# Recognizing a strand-and-loop surface with a nanobody

An exposed protein surface that mixes aromatic rings, positive charges and backbone groups poses a chemical problem. A binder must cover the nonpolar parts while supplying partners for any polar groups it takes out of water. Here that surface belonged to a FlgD/Vpr Ig-like domain-containing protein from a Poribacteria bacterium, and the binder was a nanobody. Every structure and every gain, loss or tie described was estimated by computation, not measured.

Target sequence: MWDYRSVDEPSSVESRGKKLVTLGQIKRTQLFQNYPNPFNPETWIPYRLADASDVQITIYDARGTVVRQLDLGHQRAGAYQTRGRAAHWDGTNETGEKVSSGVYFYQLQADNVSLLRKMVILQ

Starting nanobody: QVQLVESGGGLVQPGRSLRLSCAASGYTISNAVMAWYRQAPGKQRELVASIFTDGDINYADSVKGRFTISRDNGKNTVYLQMNSLKPEDTAVYYCNVPADNYWGQGTQVTVSS

The predicted pose of the binder on its target:
Amino acid sequence: MWDYRSVDEPSSVESRGKKLVTLGQIKRTQLFQNYPNPFNPETWIPYRLADASDVQITIYDARGTVVRQLDLGHQRAGAYQTRGRAAHWDGTNETGEKVSSGVYFYQLQADNVSLLRKMVILQ
Amino acid sequence: QVQLVESGGGLVQPGRSLRLSCAASGYTISNAVMAWYRQAPGKQRELVASIFTDGDINYADSVKGRFTISRDNGKNTVYLQMNSLKPEDTAVYYCNVPADNYWGQGTQVTVSS
Repeated sequence: MWDYRSVDEPSSVESRGKKLVTLGQIKRTQLFQNYPNPFNPETWIPYRLADASDVQITIYDARGTVVRQLDLGHQRAGAYQTRGRAAHWDGTNETGEKVSSGVYFYQLQADNVSLLRKMVILQ
Repeated sequence: QVQLVESGGGLVQPGRSLRLSCAASGYTISNAVMAWYRQAPGKQRELVASIFTDGDINYADSVKGRFTISRDNGKNTVYLQMNSLKPEDTAVYYCNVPADNYWGQGTQVTVSS
């Protein structure tokens, strides 16, 4: 079963309830499940920043080959979860070619915090 | 039932080495990306190393050249060799399967000066 929680938390029942992010409270940097997932041809990668950070997302295939790097620059602390704020990937590599269907991994680097999650593309 | 069991933590002096092991059961690691995370007191858990299915490896900048992730598919076990340990490496170290968000219970590493 997929765990919809941030990779920086152990699984727990308490975050599964109806609880939404408390307004004005971001205690730690988090990386969330991309949406849609699976996706074709594009997806959004939601995250939260506890502190203002230089942010990069690196996309790997399952073998560890870097497929794409998304340099998001310096960002204020806050939530980056809606389509207008989340990171965006169109399913292409650095030369603009569509990647194969399959399992990929996305790594958030926000200053000294690094978190890794899985996504699935069907194209 | 998937279980990840870390071992090999302990108290060591700076400059010494430790080797952590993560024995997996109910899950075959040869087909999986495997990772080590650590959480220092008062800090957020952070990725330390990952090993991909074809053996490609990624390290946090703070551990490059000192730590080595590896796996033994025959023993279904992932390792973290930690050389030249520093006080700032003090943390609970966790084994993780990123694809399925499985976590071990962690093993304490303490490097005291």

Numbering is sequential along each chain and follows no antibody scheme. At the start, the binder's framework residues Y37 and L47 hydrogen-bonded to the backbone of target L116 and S114, respectively, while binder Q44 lay against target R28, T29 and V113. All three binding loops, CDR1 to CDR3, met target F105, and CDR2 also covered the target loop around R63. Each round mutated the working design, meaning the best nanobody so far.

## CDR2 and CDR3 around the target's aromatic rings

Round 1 introduced D54->P + A99->L. The aspartate had formed a salt bridge with target R63, and the alanine had rested on target F105. The variant ranked worse and was set aside. It could not be placed reliably on the target, so the cost of removing the charge could not be separated from that of stiffening CDR2 or enlarging residue 99.

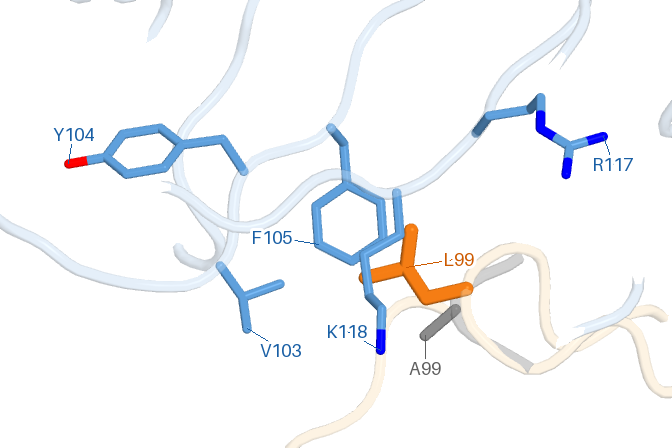
A99->L overlaid on the earlier pose near target F105, R117 and K118, with the old side chain gray, the new one orange and target residues blue. Dashes in these pictures mark polar contacts in a single prediction; the text counts only contacts that most of the models share.

Round 2 made N58->R + P98->V, replacing an asparagine hydrogen-bonded to target Y60 and Q107 and a proline lying against target F105 and L116. The modelled interface improved greatly, and this became the working design. The arginine lay on target Y60 and bonded to the backbone of target G64, while the valine kept the proline's partners and added target R117. Broader packing at either position may have been responsible.

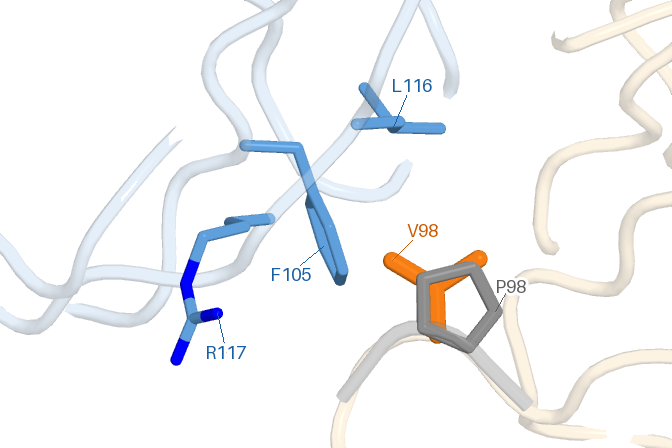
P98->V beside target F105, L116 and R117.

In round 3, F52->D replaced a CDR2 ring that had nestled among target Y60, A62, R63, G64 and F105. The design ranked far worse, and no dependable binding arrangement emerged. A short, charged side chain probably left that space underfilled and was costly to remove from water.

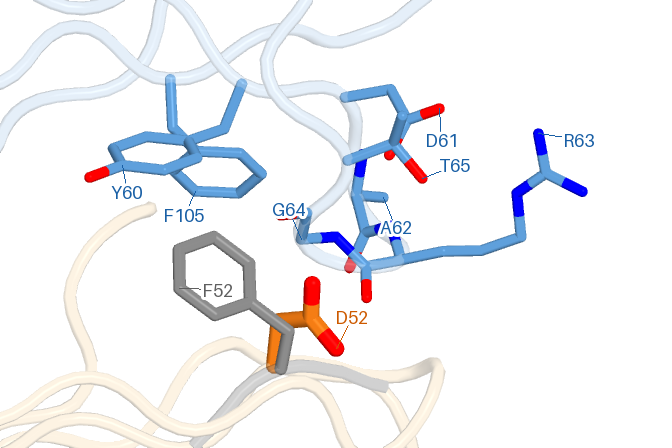
F52->D overlaid on the earlier pose among target Y60 to T65 and F105.

Round 4 exchanged the same ring, between target Y60 and F105, for an aliphatic group through F52->L. The modelled interface deteriorated sharply, leaving the binder's position uncertain, and phenylalanine stayed. Hydrophobicity alone was apparently insufficient without the ring's broad, flat shape.

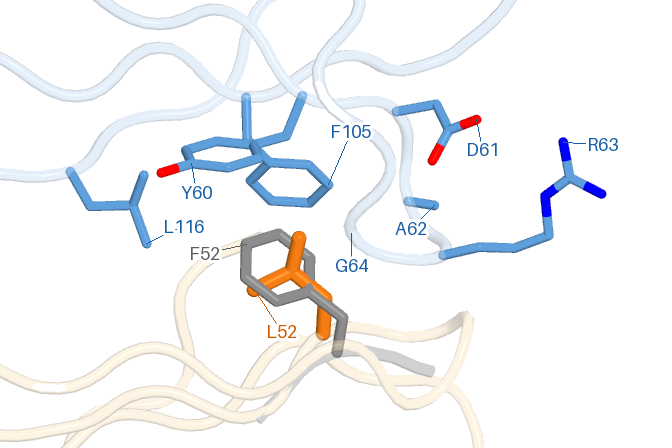
F52->L overlaid on the earlier pose near target Y60, R63 and F105.

## CDR2 along the target loop, and its neighbors

Round 5 combined D56->N + R58->D. The aspartate had touched target G64, and the arginine had engaged target Y60 and the G64 backbone. The ranking was essentially unchanged, so the working design stood. Binder N56 gained a hydrogen bond to the target R63 backbone, binder D58 traded the arginine's contacts for a bond to target Q107, and binder Y37 lost its packing against target L115. These gains and losses may have cancelled.

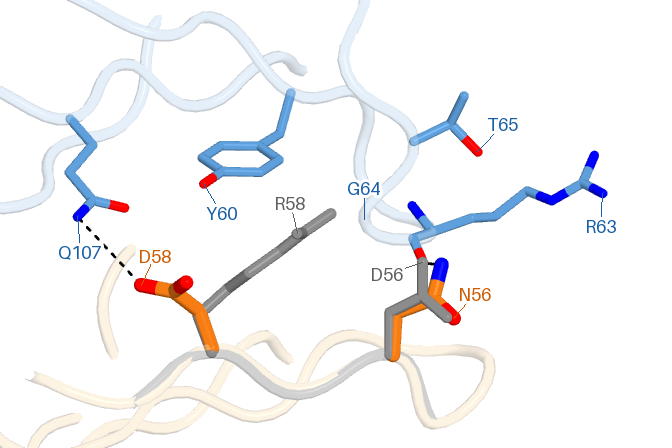
D56->N + R58->D near target Y60, R63, G64 and Q107, with the old binder overlaid on the new pose.

Round 6 brought V33->F + R58->N, enlarging a CDR1 valine that sat on target F105 and withdrawing the arginine from target Y60 and G64. This pair ranked much worse and gave no trustworthy complex. Crowding by the new ring, loss of the arginine's reach, or both could have contributed.

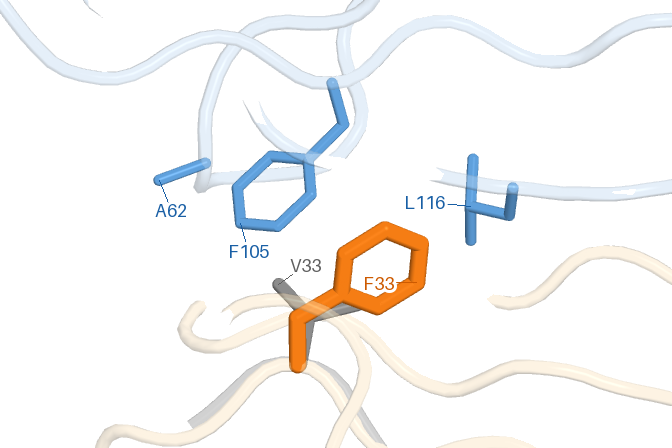
V33->F overlaid on the earlier pose beside target A62, F105 and L116.

In round 7, F52->L + A99->L altered residues that both touched target F105, the phenylalanine also covering the target loop. The modelled interface deteriorated severely, with no clear placement of the binder. Leucine at binder position 52 had done similar harm alone, so little could be learned about position 99.

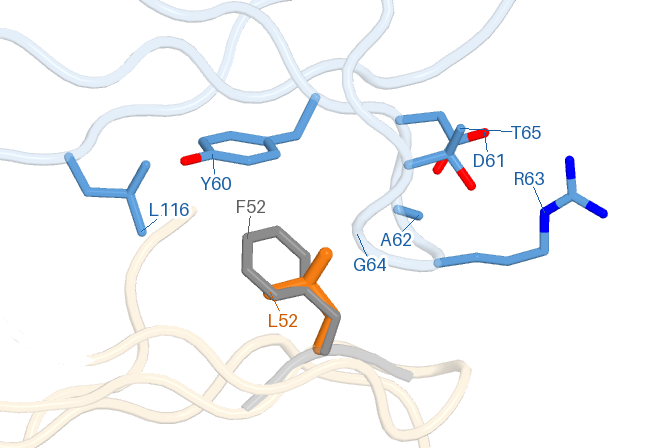
F52->L overlaid on the earlier pose near target Y60 to T65 and L116.

Round 8 made the single mutation D56->T where the aspartate had leaned on target G64. The variant ranked better and was carried forward. Threonine preserved that contact and added a hydrogen bond to the target R63 backbone. A compact, neutral hydrogen-bond donor plausibly suited this loop better than a carboxylate. Asparagine had bonded there too in round 5, where the accompanying mutation may have masked a benefit.

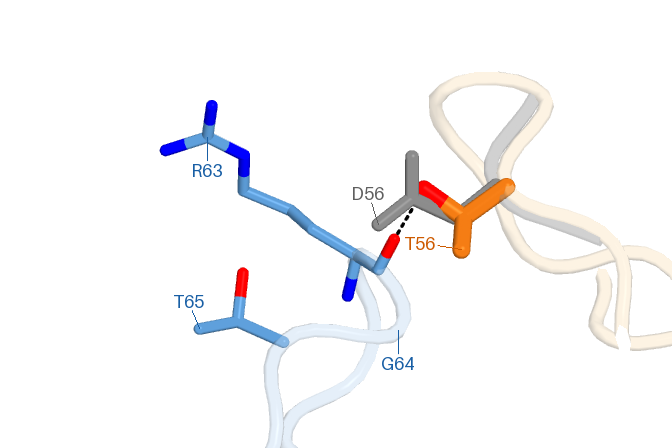
D56->T beside target R63, G64 and T65.

Round 9 introduced T53->W + V98->W. The threonine had hydrogen-bonded to the backbone of target A62, and the valine had fitted against target F105, L116 and R117. A large deterioration of the modelled interface followed, and the binder found no convincing position. One or both indole rings were probably too big for these close approaches.

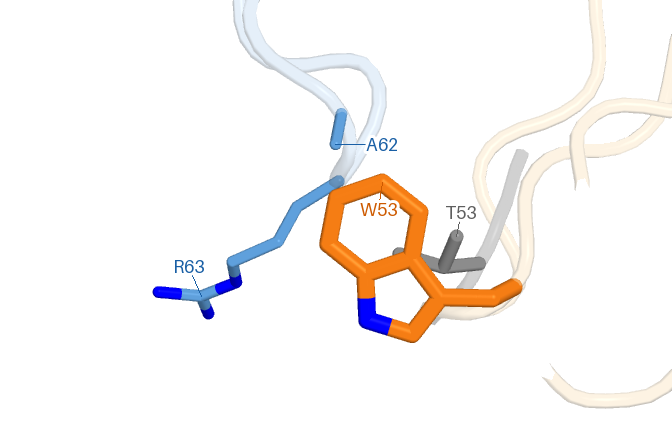
T53->W overlaid on the earlier pose beside target A62 and R63.

## The rim and center of the interface

Round 10 changed residues that had no persistent contact with the target, through I57->T + D100->N. The modelled interface improved, and both mutations entered the working design. Neither new side chain settled on the target, but the binder's framework residues R45 and W103 picked up contacts with target D8 and V7, respectively. The effect may have been indirect, since contacts at the mutated sites did not explain it.

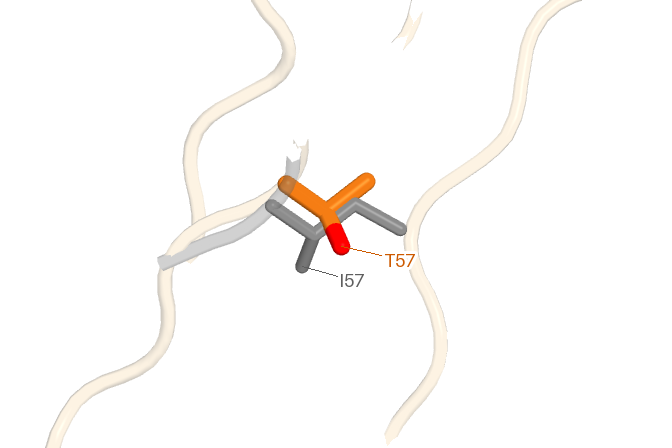
I57->T, with no target residue near enough to be drawn.

Round 11 paired F52->H + V98->I, changing the ring that spanned target Y60, F105 and the loop, along with the valine against target F105, L116 and R117. The result ranked far worse and lacked a well-defined binding mode. Histidine is flat but smaller and more polar than phenylalanine, and isoleucine adds bulk, so either could have disturbed the fit.

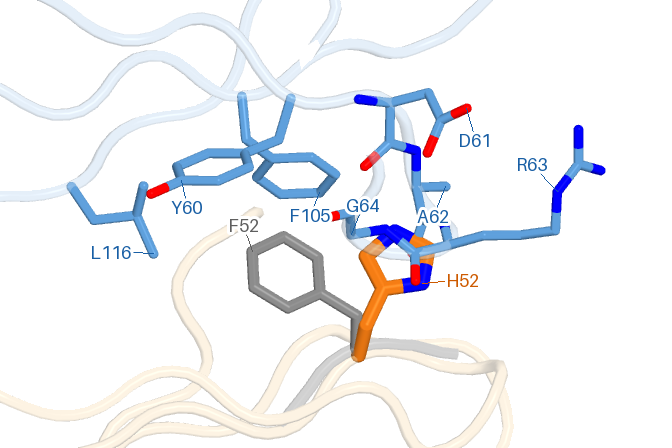
F52->H overlaid on the earlier pose near target Y60, R63 and F105.

In round 12, A99->P replaced an alanine that by then touched both F105 and K118 of the target. The modelled interface deteriorated greatly. Proline kept only the lysine contact, and binder R45 parted from target D8. The constrained proline backbone may have drawn this part of CDR3 off the aromatic ring.

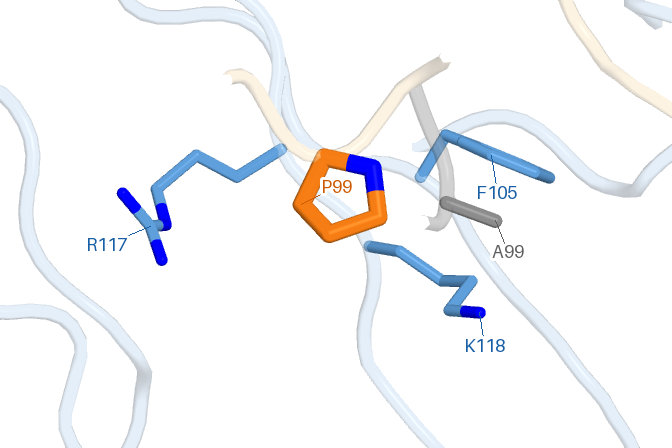
A99->P beside target F105, R117 and K118.

Round 13 applied V33->F alone to the valine resting on target F105. It ranked far worse, and the complex could not be modelled with confidence. This mutation was therefore damaging by itself, probably because a large ring fitted poorly where the binding loops converged.

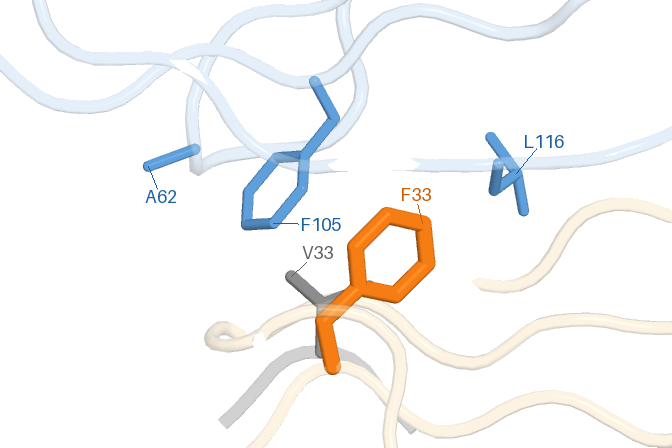
V33->F beside target A62, F105 and L116.

Round 14 made F52->H + V98->L, at residues that shared target F105 and extended to target Y60 and L116, respectively. The modelled interface deteriorated steeply, and no reliable arrangement remained. Histidine was common to this round and round 11, which made it a likely cause, although it was never tested alone.

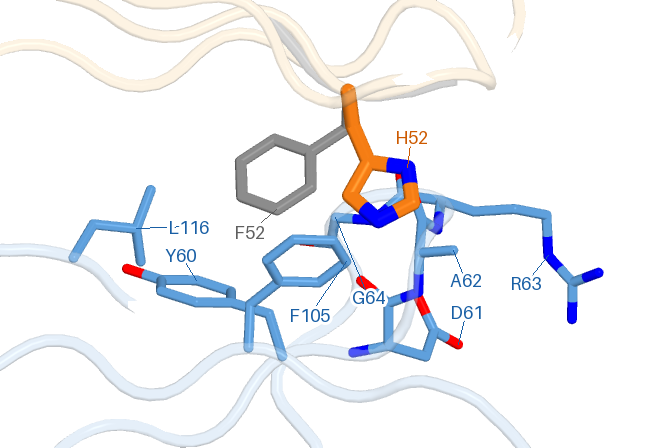
F52->H overlaid on the earlier pose among target Y60 to G64, F105 and L116.

## Contacts near target R63, F105 and K118

Round 15 combined D54->S + A99->D. In the working design, the aspartate lay against target R63 without its original salt bridge, and the alanine touched target F105 and K118. The pair ranked better and was adopted. Serine stayed against target R63 and bonded to its backbone, while the new aspartate retained the alanine's partners. Packing was lost between binder R45 and target D8, and between binder T53 and target A62. The added hydrogen bond or the negative charge near the lysine may have outweighed those losses, though no salt bridge to the lysine appeared.

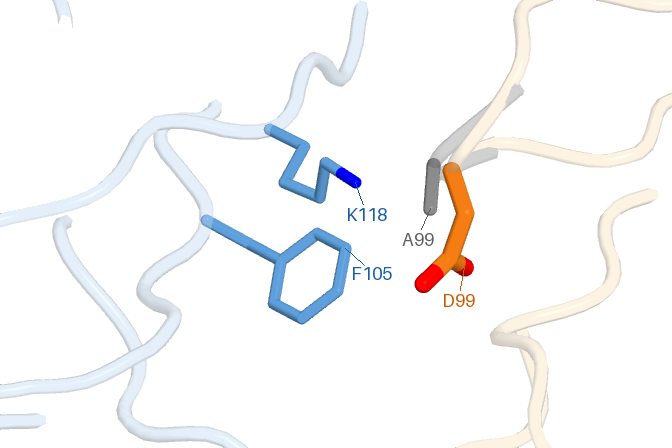
A99->D beside target F105 and K118.

In round 16, D99->Y put an aromatic side chain where aspartate had met target F105 and K118. The variant ranked much worse. Tyrosine touched the lysine but no longer the phenylalanine, suggesting that it was too large to sit where alanine and aspartate had.

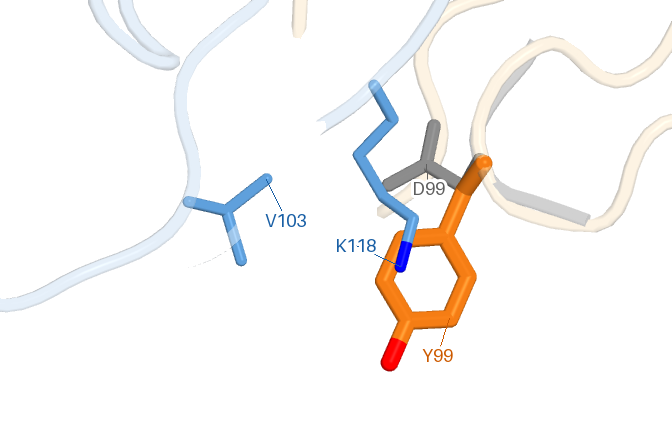
D99->Y near target V103 and K118, with the old binder overlaid on the new pose.

Round 17 made T56->W at the threonine that touched target G64 and bonded to the target R63 backbone. The modelled interface deteriorated heavily. Tryptophan still reached the glycine but gave up the hydrogen bond, and its extra surface apparently offered nothing in return.

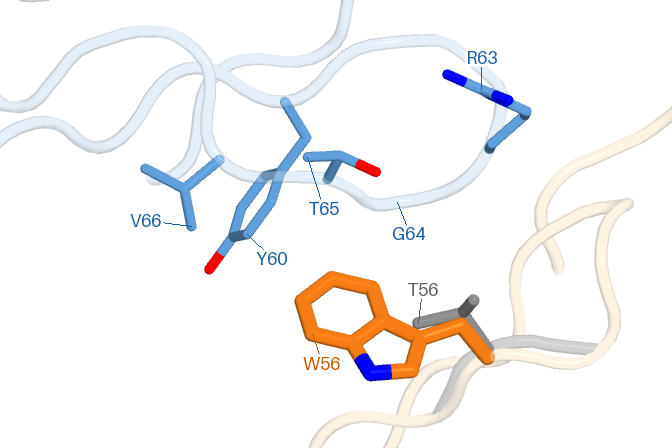
T56->W near target Y60 and R63 to V66.

Round 18 introduced D99->L + N101->G, replacing the aspartate on target F105 and K118 and an asparagine that only grazed target R117. The design ranked far worse. Leucine held only the lysine contact, as proline and tyrosine had, and glycine made no lasting contact. Separation from target F105 was again a plausible cause, although a more flexible CDR3 could also have mattered.

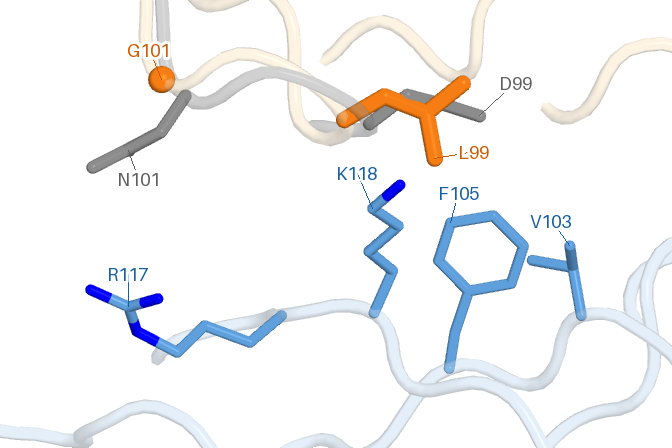
D99->L + N101->G near target V103, F105, R117 and K118.

Round 19 joined V33->F + S54->V, changing the valine on target F105 and the serine bonded to the target R63 backbone. The modelled interface deteriorated greatly. The new ring touched target F105 and L116, while binder V54 stayed against the arginine without the hydrogen bond. Binder L47 exchanged target Q107 for L116, and binder T56 left target G64. These shifts suggested that accommodating the ring displaced other contacts, with the missing hydroxyl possibly adding to the cost.

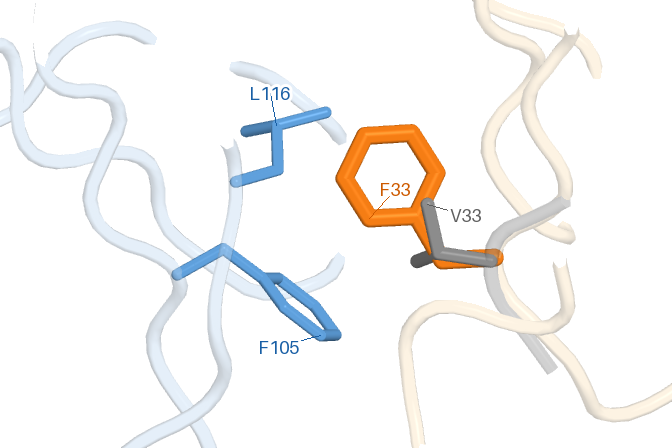
V33->F beside target F105 and L116.

## The whole interface

The best design was the one from round 15, which ranked far better than the start and had a confidently predicted interface. It carried D54->S + D56->T + I57->T + N58->R + P98->V + A99->D + D100->N.

Final nanobody: QVQLVESGGGLVQPGRSLRLSCAASGYTISNAVMAWYRQAPGKQRELVASIFTSGTTRYADSVKGRFTISRDNGKNTVYLQMNSLKPEDTAVYYCNVVDNNYWGQGTQVTVSS

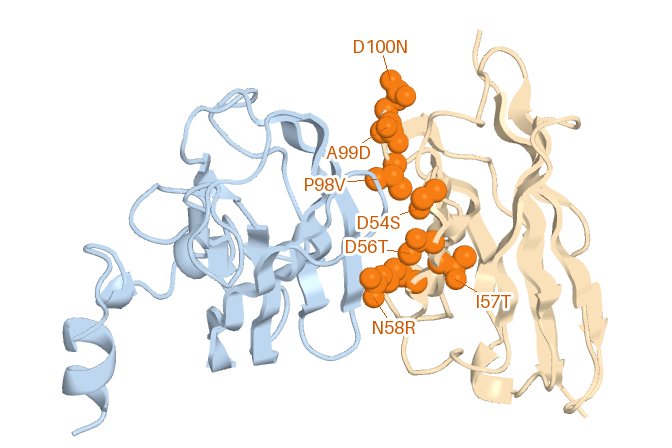
The final complex, with the target pale blue, the binder pale orange and side chains that differ from the start as orange spheres.

The predictions favored a binder that surrounded target F105 with phenylalanine at position 52 and compact side chains nearby: valine at 33 and 98, and aspartate or alanine at 99. Along the target loop, they favored hydrogen bonds to the backbone, from small hydroxyl-bearing residues at binder positions 54 and 56 and from arginine at 58. Of the adopted mutations, only D56->T showed its benefit in isolation. The binder's framework residues Y37, Q44 and L47 held the target strand from V113 to L116, but alternatives there were not tested.

The predictions disfavored replacing binder F52, even with leucine, and placing a large ring at binder position 33 or 56. Proline or bulky residues at 99 also fared poorly, as did every pair that put a residue larger than valine at 98. In these models, the target rewarded a close fit around its exposed phenylalanine and well-placed polar partners for its loop more than added hydrophobic bulk.